The target is an ASCH domain-containing protein from Gammaproteobacteria.

Target sequence: MKALSIRQPWAWLIVNGFKGVENRSWHTKYRGPILVHAAKGLTRREYDEAYRFVEGIDPLLAGMIPSFEVILRGGIVGFTHIINSVDQATADPWFVGPKGFILSTSGVLPFTPLKGRLSFFETGLGLSPRNKSFVLVPEEEL

Starting minibinder sequence: DEKRVEELKQKLEKAVKEGKVDKDSLRKVLKDYSEDEADEVVERFKEDIDFEKDPSYKKLYDNLTEIYQE

Predicted complex (target, then binder):
Amino acid sequence: MKALSIRQPWAWLIVNGFKGVENRSWHTKYRGPILVHAAKGLTRREYDEAYRFVEGIDPLLAGMIPSFEVILRGGIVGFTHIINSVDQATADPWFVGPKGFILSTSGVLPFTPLKGRLSFFETGLGLSPRNKSFVLVPEEEL
Amino acid sequence: DEKRVEELKQKLEKAVKEGKVDKDSLRKVLKDYSEDEADEVVERFKEDIDFEKDPSYKKLYDNLTEIYQE
Repeated sequence: MKALSIRQPWAWLIVNGFKGVENRSWHTKYRGPILVHAAKGLTRREYDEAYRFVEGIDPLLAGMIPSFEVILRGGIVGFTHIINSVDQATADPWFVGPKGFILSTSGVLPFTPLKGRLSFFETGLGLSPRNKSFVLVPEEEL
Repeated sequence: DEKRVEELKQKLEKAVKEGKVDKDSLRKVLKDYSEDEADEVVERFKEDIDFEKDPSYKKLYDNLTEIYQE
């Protein structure tokens, strides 16, 4: 299954269904499911800036974000679906641009450590239904 | 910025031609460019290059990944 590496806390916001846009400098023609990989790199300054940005949109939501010390990084944290790639989404407070992937149908997965890669990358993993949720399994088991 | 992304792409193409795709060589090229700009260049390379079938571009991709994941 295809994955995209996204810095925290943005990955957390996406998989929990709060953020419906991923900001990038490039367009994609891909439409469909992706795994959300939480990037390993994060400084406290970057986290604090992101926290303040979220706080400006919804202070209660900002308070729900895991702290810098405990937020999970360096692995798969969930999934979403890319439904469009746009140059503008002025009604969406999460859109910063210059381009945006419009996301739908997100979900949290158990954390799976994995090295990230630039751009979209194949993981060799896929989603398997389990107990009203999903788990990641090797694609050969599907 | 379109101009910056095209400049980075050309520098990385040159690095591949010269066999200078080791991490230290790539850090010098990437010093002035963001992860987002490198991310876009990789997407552009994928239009014409299969990273799994081209050893020099595979090494480029792997080392770019390690630089930004360190």

All structures and binding effects described here are model predictions, and experiments might show something different.

The first mutant carries Leu64Tyr, in helix 4 of the binder, where leucine rests against target Leu118. Predicted binding is reduced relative to the starting design, which remains the reference, the best design so far. The mutant cannot be placed on the target with confidence, so its contacts are unknown. Tyrosine may be too bulky for the space beside Leu118.

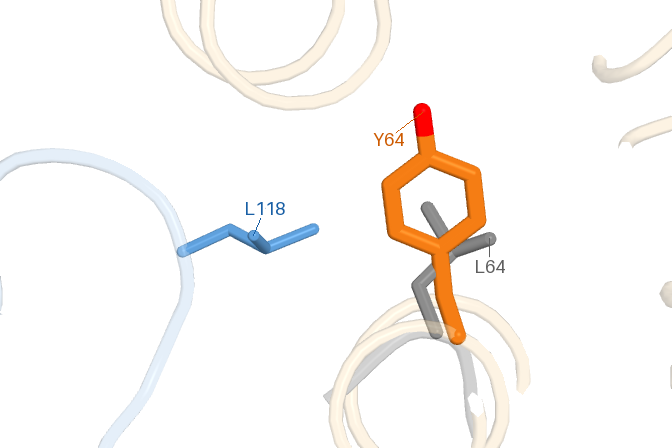
Leu64Tyr beside target Leu118, with the old side chain in gray, the new one in orange and the target in blue. Here and below, any dashes link polar atoms that lie close in one sampled model; the description keeps to bonds found in a majority of the models.

The second mutant combines Glu40Ala in helix 3 with Gln69Phe in helix 4. Glu40 touches target Ser25 and Trp26 and hydrogen-bonds to the serine, while Gln69 touches target Gly116. Computed binding goes up, and this mutant becomes the reference. Ala40 keeps only the Trp26 contact, whereas Phe69 spreads across target Ser5 and the loop from Lys115 to Leu118. Elsewhere, binder Tyr61 gains a hydrogen bond to target Arg117. The broader packing of the aromatic ring is a plausible cause, but neither change is tested alone, so the gain belongs to the pair.

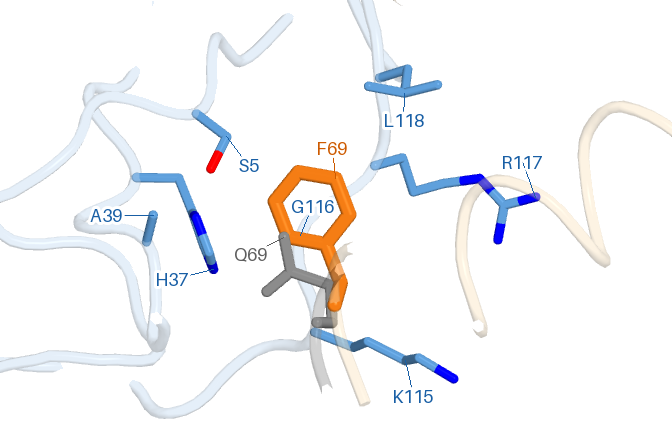
Gln69Phe with target Ser5 and the loop from Lys115 to Leu118.

Asp39Phe replaces a helix 3 residue that forms a salt bridge with target Arg24, touches Trp26 and Leu118, and hydrogen-bonds to Trp26 and the Ser119 backbone. The mutant underperforms in silico and is set aside. The ring lies against target Leu4, Trp26, Leu118 and Ser119 but makes none of the polar bonds. Although binder Asp36 takes up bonds to Arg24 and Trp26, neither these nor the added packing appears to make up for the lost carboxylate.

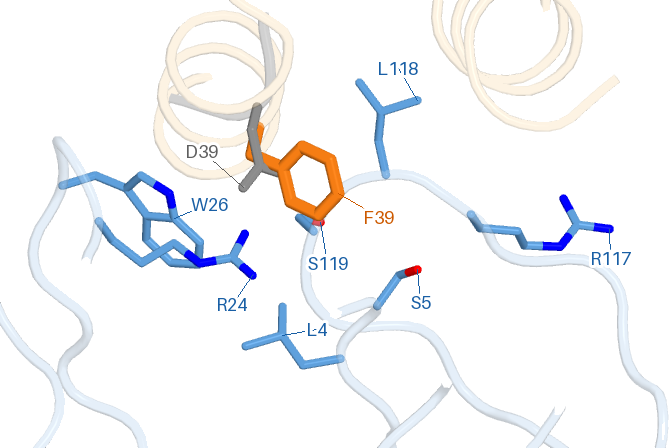
Asp39Phe among target Leu4, Arg24, Trp26, Leu118 and Ser119.

One turn along helix 3, Glu43Asn alters a residue that contacts target Trp26 and Ser119 and hydrogen-bonds to the latter. Predicted binding is greatly improved, and the change joins the reference. Asn43 touches only Trp26. Nearby, binder Lys46 also loses its hydrogen bond to Ser119, and Asp39 no longer touches target Leu118. The contacts do not explain so large a gain, though a shorter, neutral side chain may be easier to bury beside the tryptophan than a charged one.

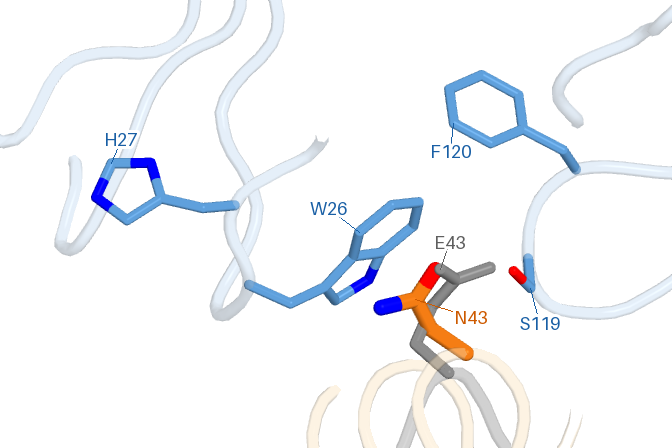
Glu43Asn near target Trp26, His27, Ser119 and Phe120.

Asp39His puts an imidazole in place of the carboxylate that bonds to target Arg24, Trp26 and the Ser119 backbone. This mutant ranks worse, and the aspartate stays. His39 hydrogen-bonds to Arg24 and the Ser119 backbone and lies against Trp26, Leu118 and Ser119. It lacks the salt bridge and the hydrogen bond to Trp26, which suggests that polarity alone is not enough here.

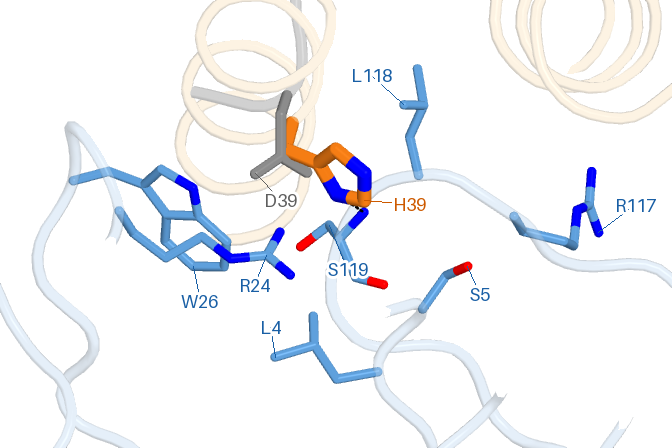
Asp39His with target Arg24, Trp26, Leu118 and Ser119.

Asn43Gly removes the side chain that leans on target Trp26. Computed binding goes down sharply, so Asn43 is retained. Glycine makes only glancing contact with Trp26 and Ser119. The likely costs are lost packing against the indole ring and a less stable helix 3, since glycine makes a backbone more flexible.

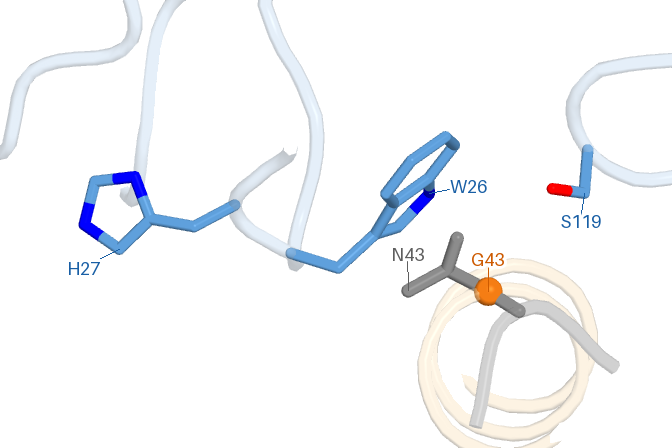
Asn43Gly beside target Trp26, His27 and Ser119.

In Val42Tyr, the residue replaced is a helix 3 valine in contact with target Leu118 and Ser119. The mutant ranks far worse and is dropped. Tyrosine touches the same residues, but binder Lys46 loses its hydrogen bond to the target Phe120 backbone, and binder Tyr61 loses both its packing and its backbone hydrogen bond with Leu118. The large ring probably pushes these neighbors away from the target loop.

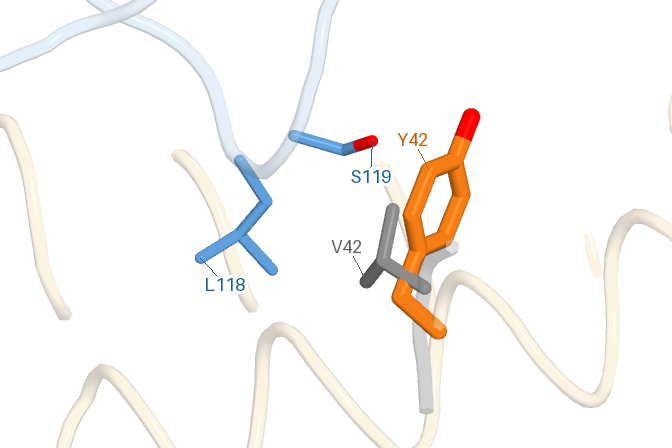
Val42Tyr next to target Leu118 and Ser119.

Glu35Asp shortens the helix 3 side chain that forms a salt bridge with target Arg7. Predicted binding is strongly reduced, and the reference keeps glutamate. Asp35 still pairs with Arg7, so the contacts do not account for the drop. The shorter reach may give the bridge a poorer geometry.

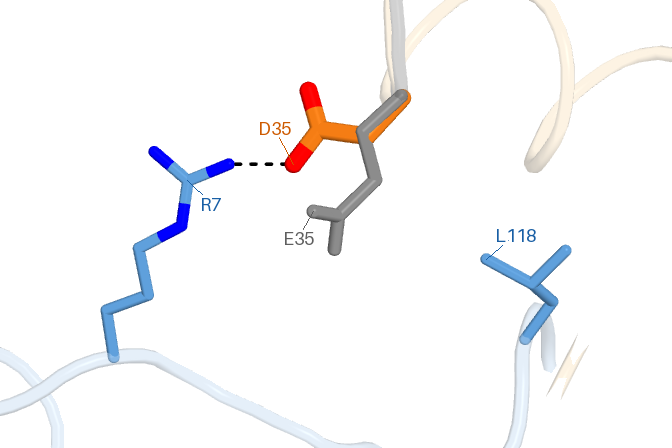
Glu35Asp with target Arg7 and Leu118.

Asn43Tyr exchanges the small amide against target Trp26 for an aromatic ring. It underperforms the reference in silico and is not kept. Tyr43 holds the Trp26 contact, extends to target Thr28 and Phe120, and hydrogen-bonds to Thr28. The added contacts leave the result unexplained, although fitting a large ring here may carry a cost that a compact amide avoids.

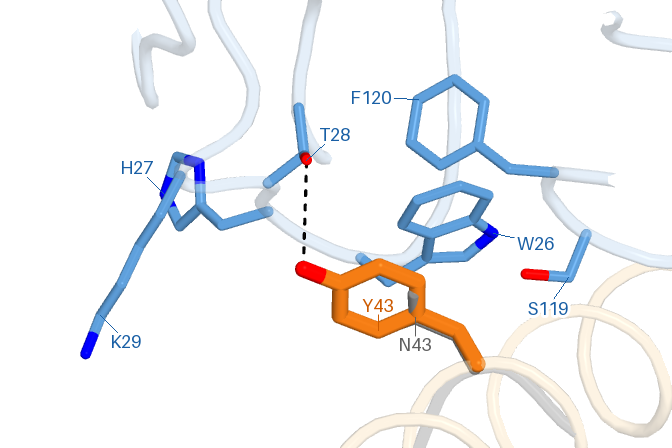
Asn43Tyr among target Trp26, Thr28, Ser119 and Phe120.

Phe69Trp enlarges the ring that, in the current reference, covers target Ser5, Gly116, Arg117 and Leu118. Computed binding goes down by a wide margin, leaving phenylalanine in place. Tryptophan meets exactly the same residues, so no lost contact explains this. The site may match the shape of a phenyl ring more closely than that of the wider indole.

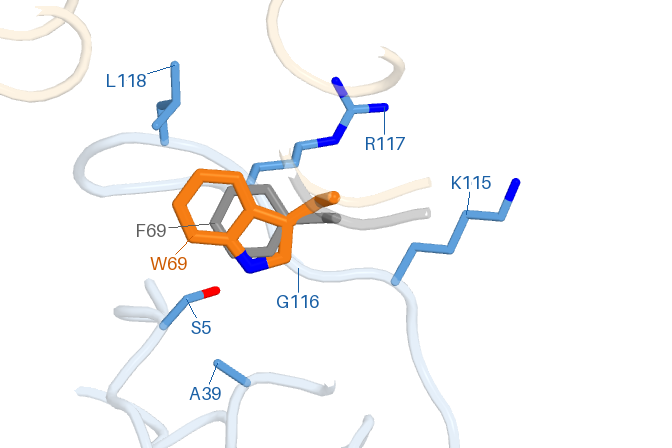
Phe69Trp with target Ser5, Gly116, Arg117 and Leu118.

Thr65Glu introduces a negative charge in helix 4, where threonine touches target Lys115 and Arg117. The mutant ranks worse and is discarded. Glu65 keeps both contacts and adds a salt bridge to Arg117. That bridge may not repay the cost of stripping water from the carboxylate, or of placing it close to the binder's own Asp62 and Glu66.

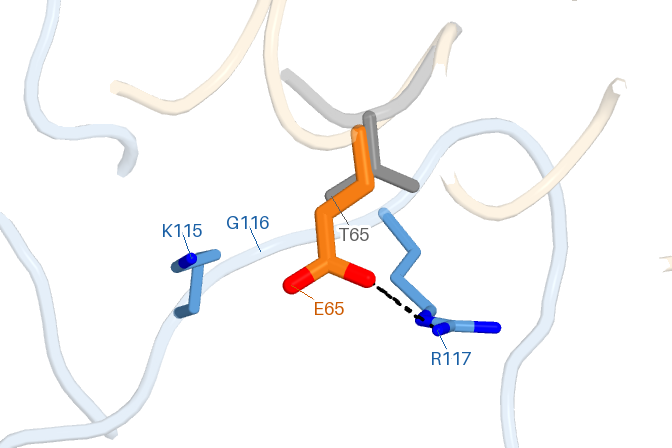
Thr65Glu beside target Lys115, Gly116 and Arg117.

Asp39Glu lengthens the acidic side chain that links target Arg24, Trp26 and the Ser119 backbone. Predicted binding is much reduced, and the reference stands. Glu39 preserves all of these bonds and adds packing against target Leu118 and Ser119, while binder Val42 loses touch with Ser119. Because the charge is the same, the extra methylene probably crowds the site or strains the bonds.

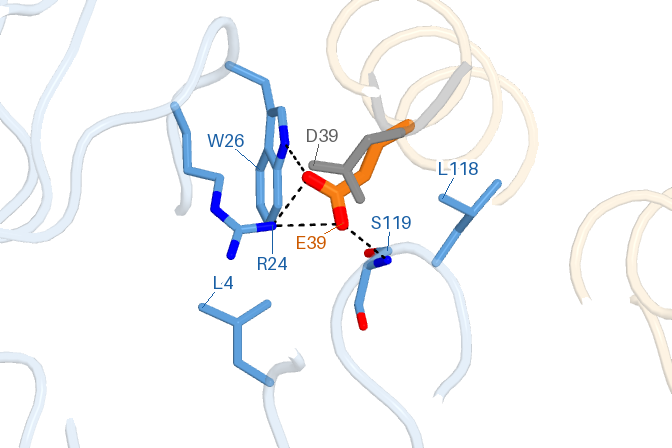
Asp39Glu among target Arg24, Trp26, Leu118 and Ser119.

Asp39Gly removes the same side chain from its place among target Arg24, Trp26 and Ser119. In silico, the mutant underperforms severely, and it is not carried forward. Glycine only grazes Trp26, Leu118 and Ser119, and new contacts between binder Asp36 and target Ser25 do not compensate. Taken together, the changes at position 39 suggest that the site favors both the charge and the length of aspartate.

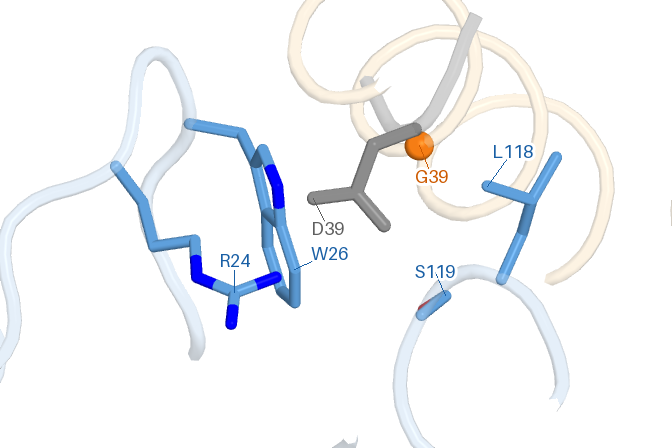
Asp39Gly near target Arg24, Trp26, Leu118 and Ser119.

Tyr61Trp alters a helix 4 residue that lies along target Arg117 and Leu118 and hydrogen-bonds to the Leu118 backbone. The mutant ranks far below the reference, which keeps tyrosine. Trp61 retains the hydrogen bond and the Arg117 contact but packs against target Phe121 instead of Leu118. Packing against Leu118 therefore seems the more valuable of the two.

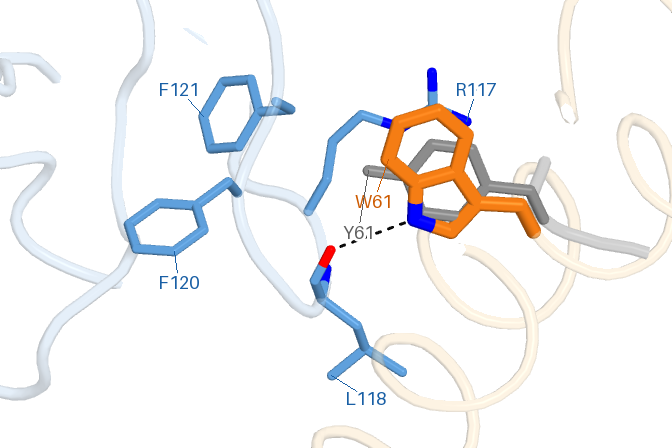
Tyr61Trp with target Arg117, Leu118, Phe120 and Phe121.

Tyr61Gln puts a flexible amide in place of that same ring on target Arg117 and Leu118. Computed binding falls steeply, and the change is rejected. Gln61 still touches Arg117 and bonds to the Leu118 backbone but no longer packs against that leucine. Binder Tyr68 also loses Leu118, and Phe69 loses target Gly116. As with tryptophan, the hydrogen bond appears insufficient without the packing that tyrosine supplies.

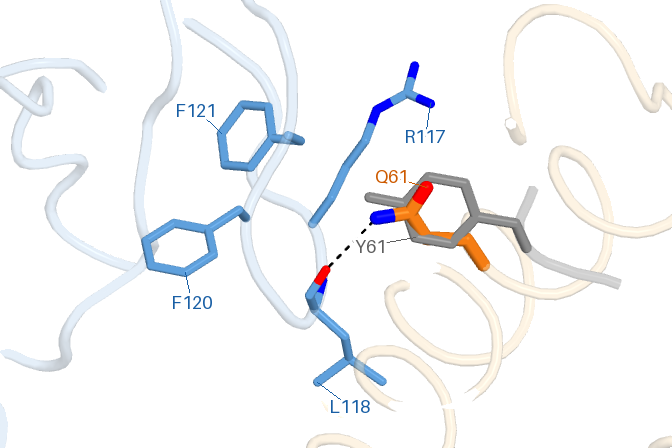
Tyr61Gln beside target Arg117, Leu118, Phe120 and Phe121.

Leu64Asn swaps the nonpolar side chain against target Leu118 for a smaller, polar one. Predicted binding is greatly reduced, so leucine stays. Asn64 scarcely reaches Leu118, and binder Val42 and Thr65 lose contact with target Ser119 and Lys115, respectively. The change probably opens a gap in the hydrophobic surface around Leu118.

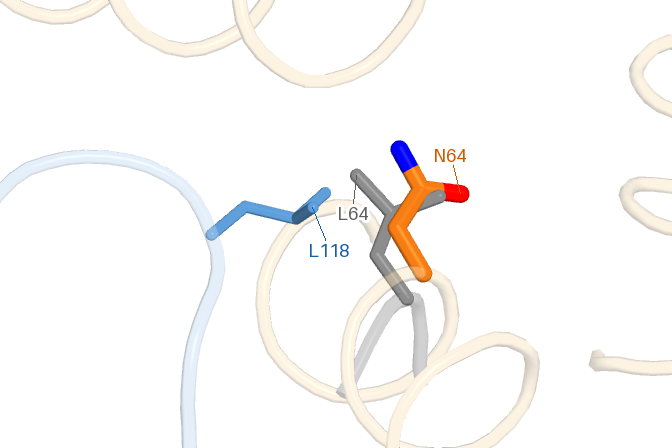
Leu64Asn next to target Leu118.

Thr65Asn places a neutral amide where threonine contacts target Lys115 and Arg117. This mutant outperforms the reference in silico and replaces it. Asn65 keeps Arg117, gives up Lys115 and forms a hydrogen bond to the target Leu118 backbone. Elsewhere, binder Asp62 loses its salt bridge to Arg117, and binder Glu2 gains one to target Lys99. The backbone bond, seen with neither the threonine it replaces nor the glutamate tried earlier, is a likely source of the gain.

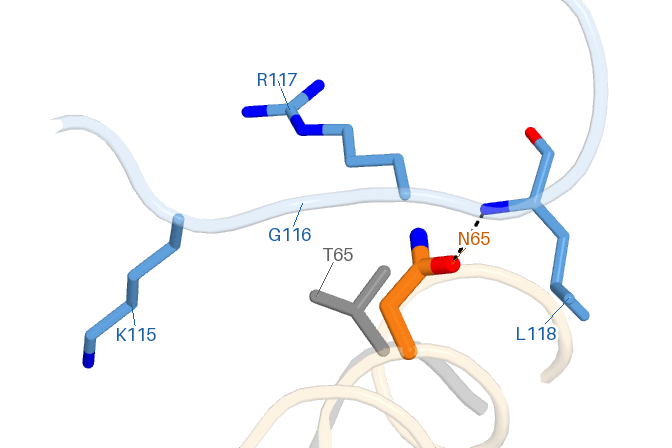
Thr65Asn with the target loop from Lys115 to Leu118.

Val42Met and Lys46Phe are made together in helix 3. Val42 sits against target Leu118 and Ser119, and Lys46 hydrogen-bonds to the target Phe120 backbone. The double mutant ranks far worse, and neither change is kept. Met42 retains the valine's contacts, but Phe46 merely brushes Phe120 and cannot make the bond. Binder Tyr61 also loses its packing and hydrogen bond with Leu118, as it does in Val42Tyr. This hints at crowding from position 42, though the effects of the two changes cannot be separated.

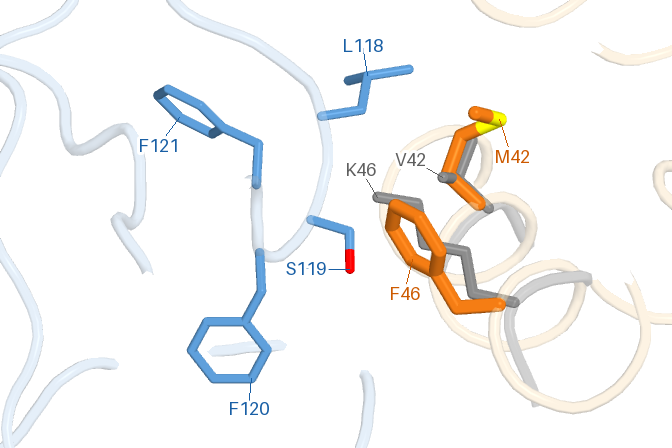
Val42Met and Lys46Phe with target Leu118, Ser119, Phe120 and Phe121.

Leu64Phe substitutes an aromatic ring for the leucine that meets target Leu118. Computed binding goes down markedly, and the reference is unchanged. Phe64 still contacts Leu118 and nothing is lost elsewhere, so the contacts offer no clear reason. Alongside the tyrosine and asparagine results, this suggests that the size and shape of leucine matter as well as its hydrophobicity.

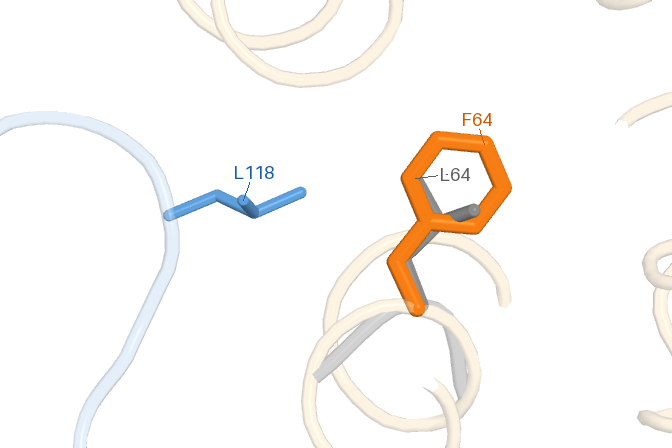
Leu64Phe beside target Leu118.

The best design overall carries Glu40Ala, Glu43Asn, Thr65Asn and Gln69Phe. Its predicted binding is greatly improved over the start, and its interface is modelled with confidence.

Final sequence: DEKRVEELKQKLEKAVKEGKVDKDSLRKVLKDYSEDEADAVVNRFKEDIDFEKDPSYKKLYDNLNEIYFE

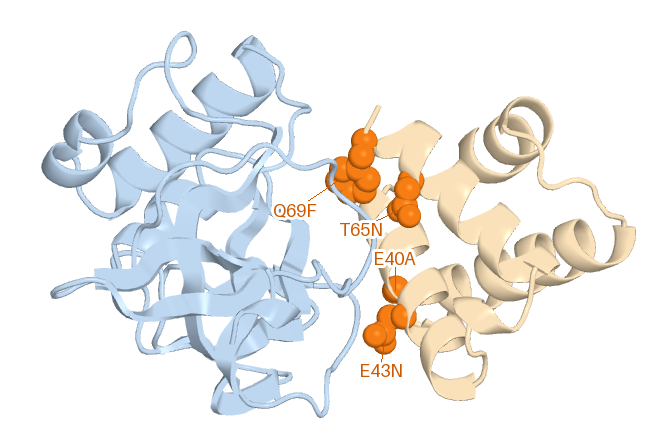
The final complex, with the target in pale blue, the binder in pale orange and the side chains that differ from the start as orange spheres.

The predictions favor a binder that fits closely around the target loop from Lys115 to Phe120, above all at Leu118. Binder Val42, Tyr61, Leu64, Tyr68 and Phe69 surround this leucine. Among the side chains tried, the preferred ones are a small branched valine at 42, leucine at 64, and a tyrosine at 61 that both packs and hydrogen-bonds. Phenylalanine is favored at 69, although its gain over glutamine is seen only together with Ala40. The loop's backbone offers polar anchors as well: binder Tyr61 and Asn65 bond to it at Leu118, Asp39 at Ser119 and Lys46 at Phe120.

Around target Trp26, the predictions favor a short acid at binder position 39, which also pairs with target Arg24, and a compact neutral amide at 43. Position 35 does better with glutamate than with aspartate opposite target Arg7. Binder Glu2 and Glu70 form further salt bridges with target Lys99 and Lys115, but their value is untested.

The predictions disfavor larger side chains at binder positions 39, 42 and 64, tryptophan at 61 or 69, glutamate at 43 or 65, glycine at 39 or 43, and amides in place of Tyr61 or Leu64. Added contacts or an extra salt bridge do not by themselves improve computed binding to this target, which appears to depend more on side chains that fit without disturbing their neighbors.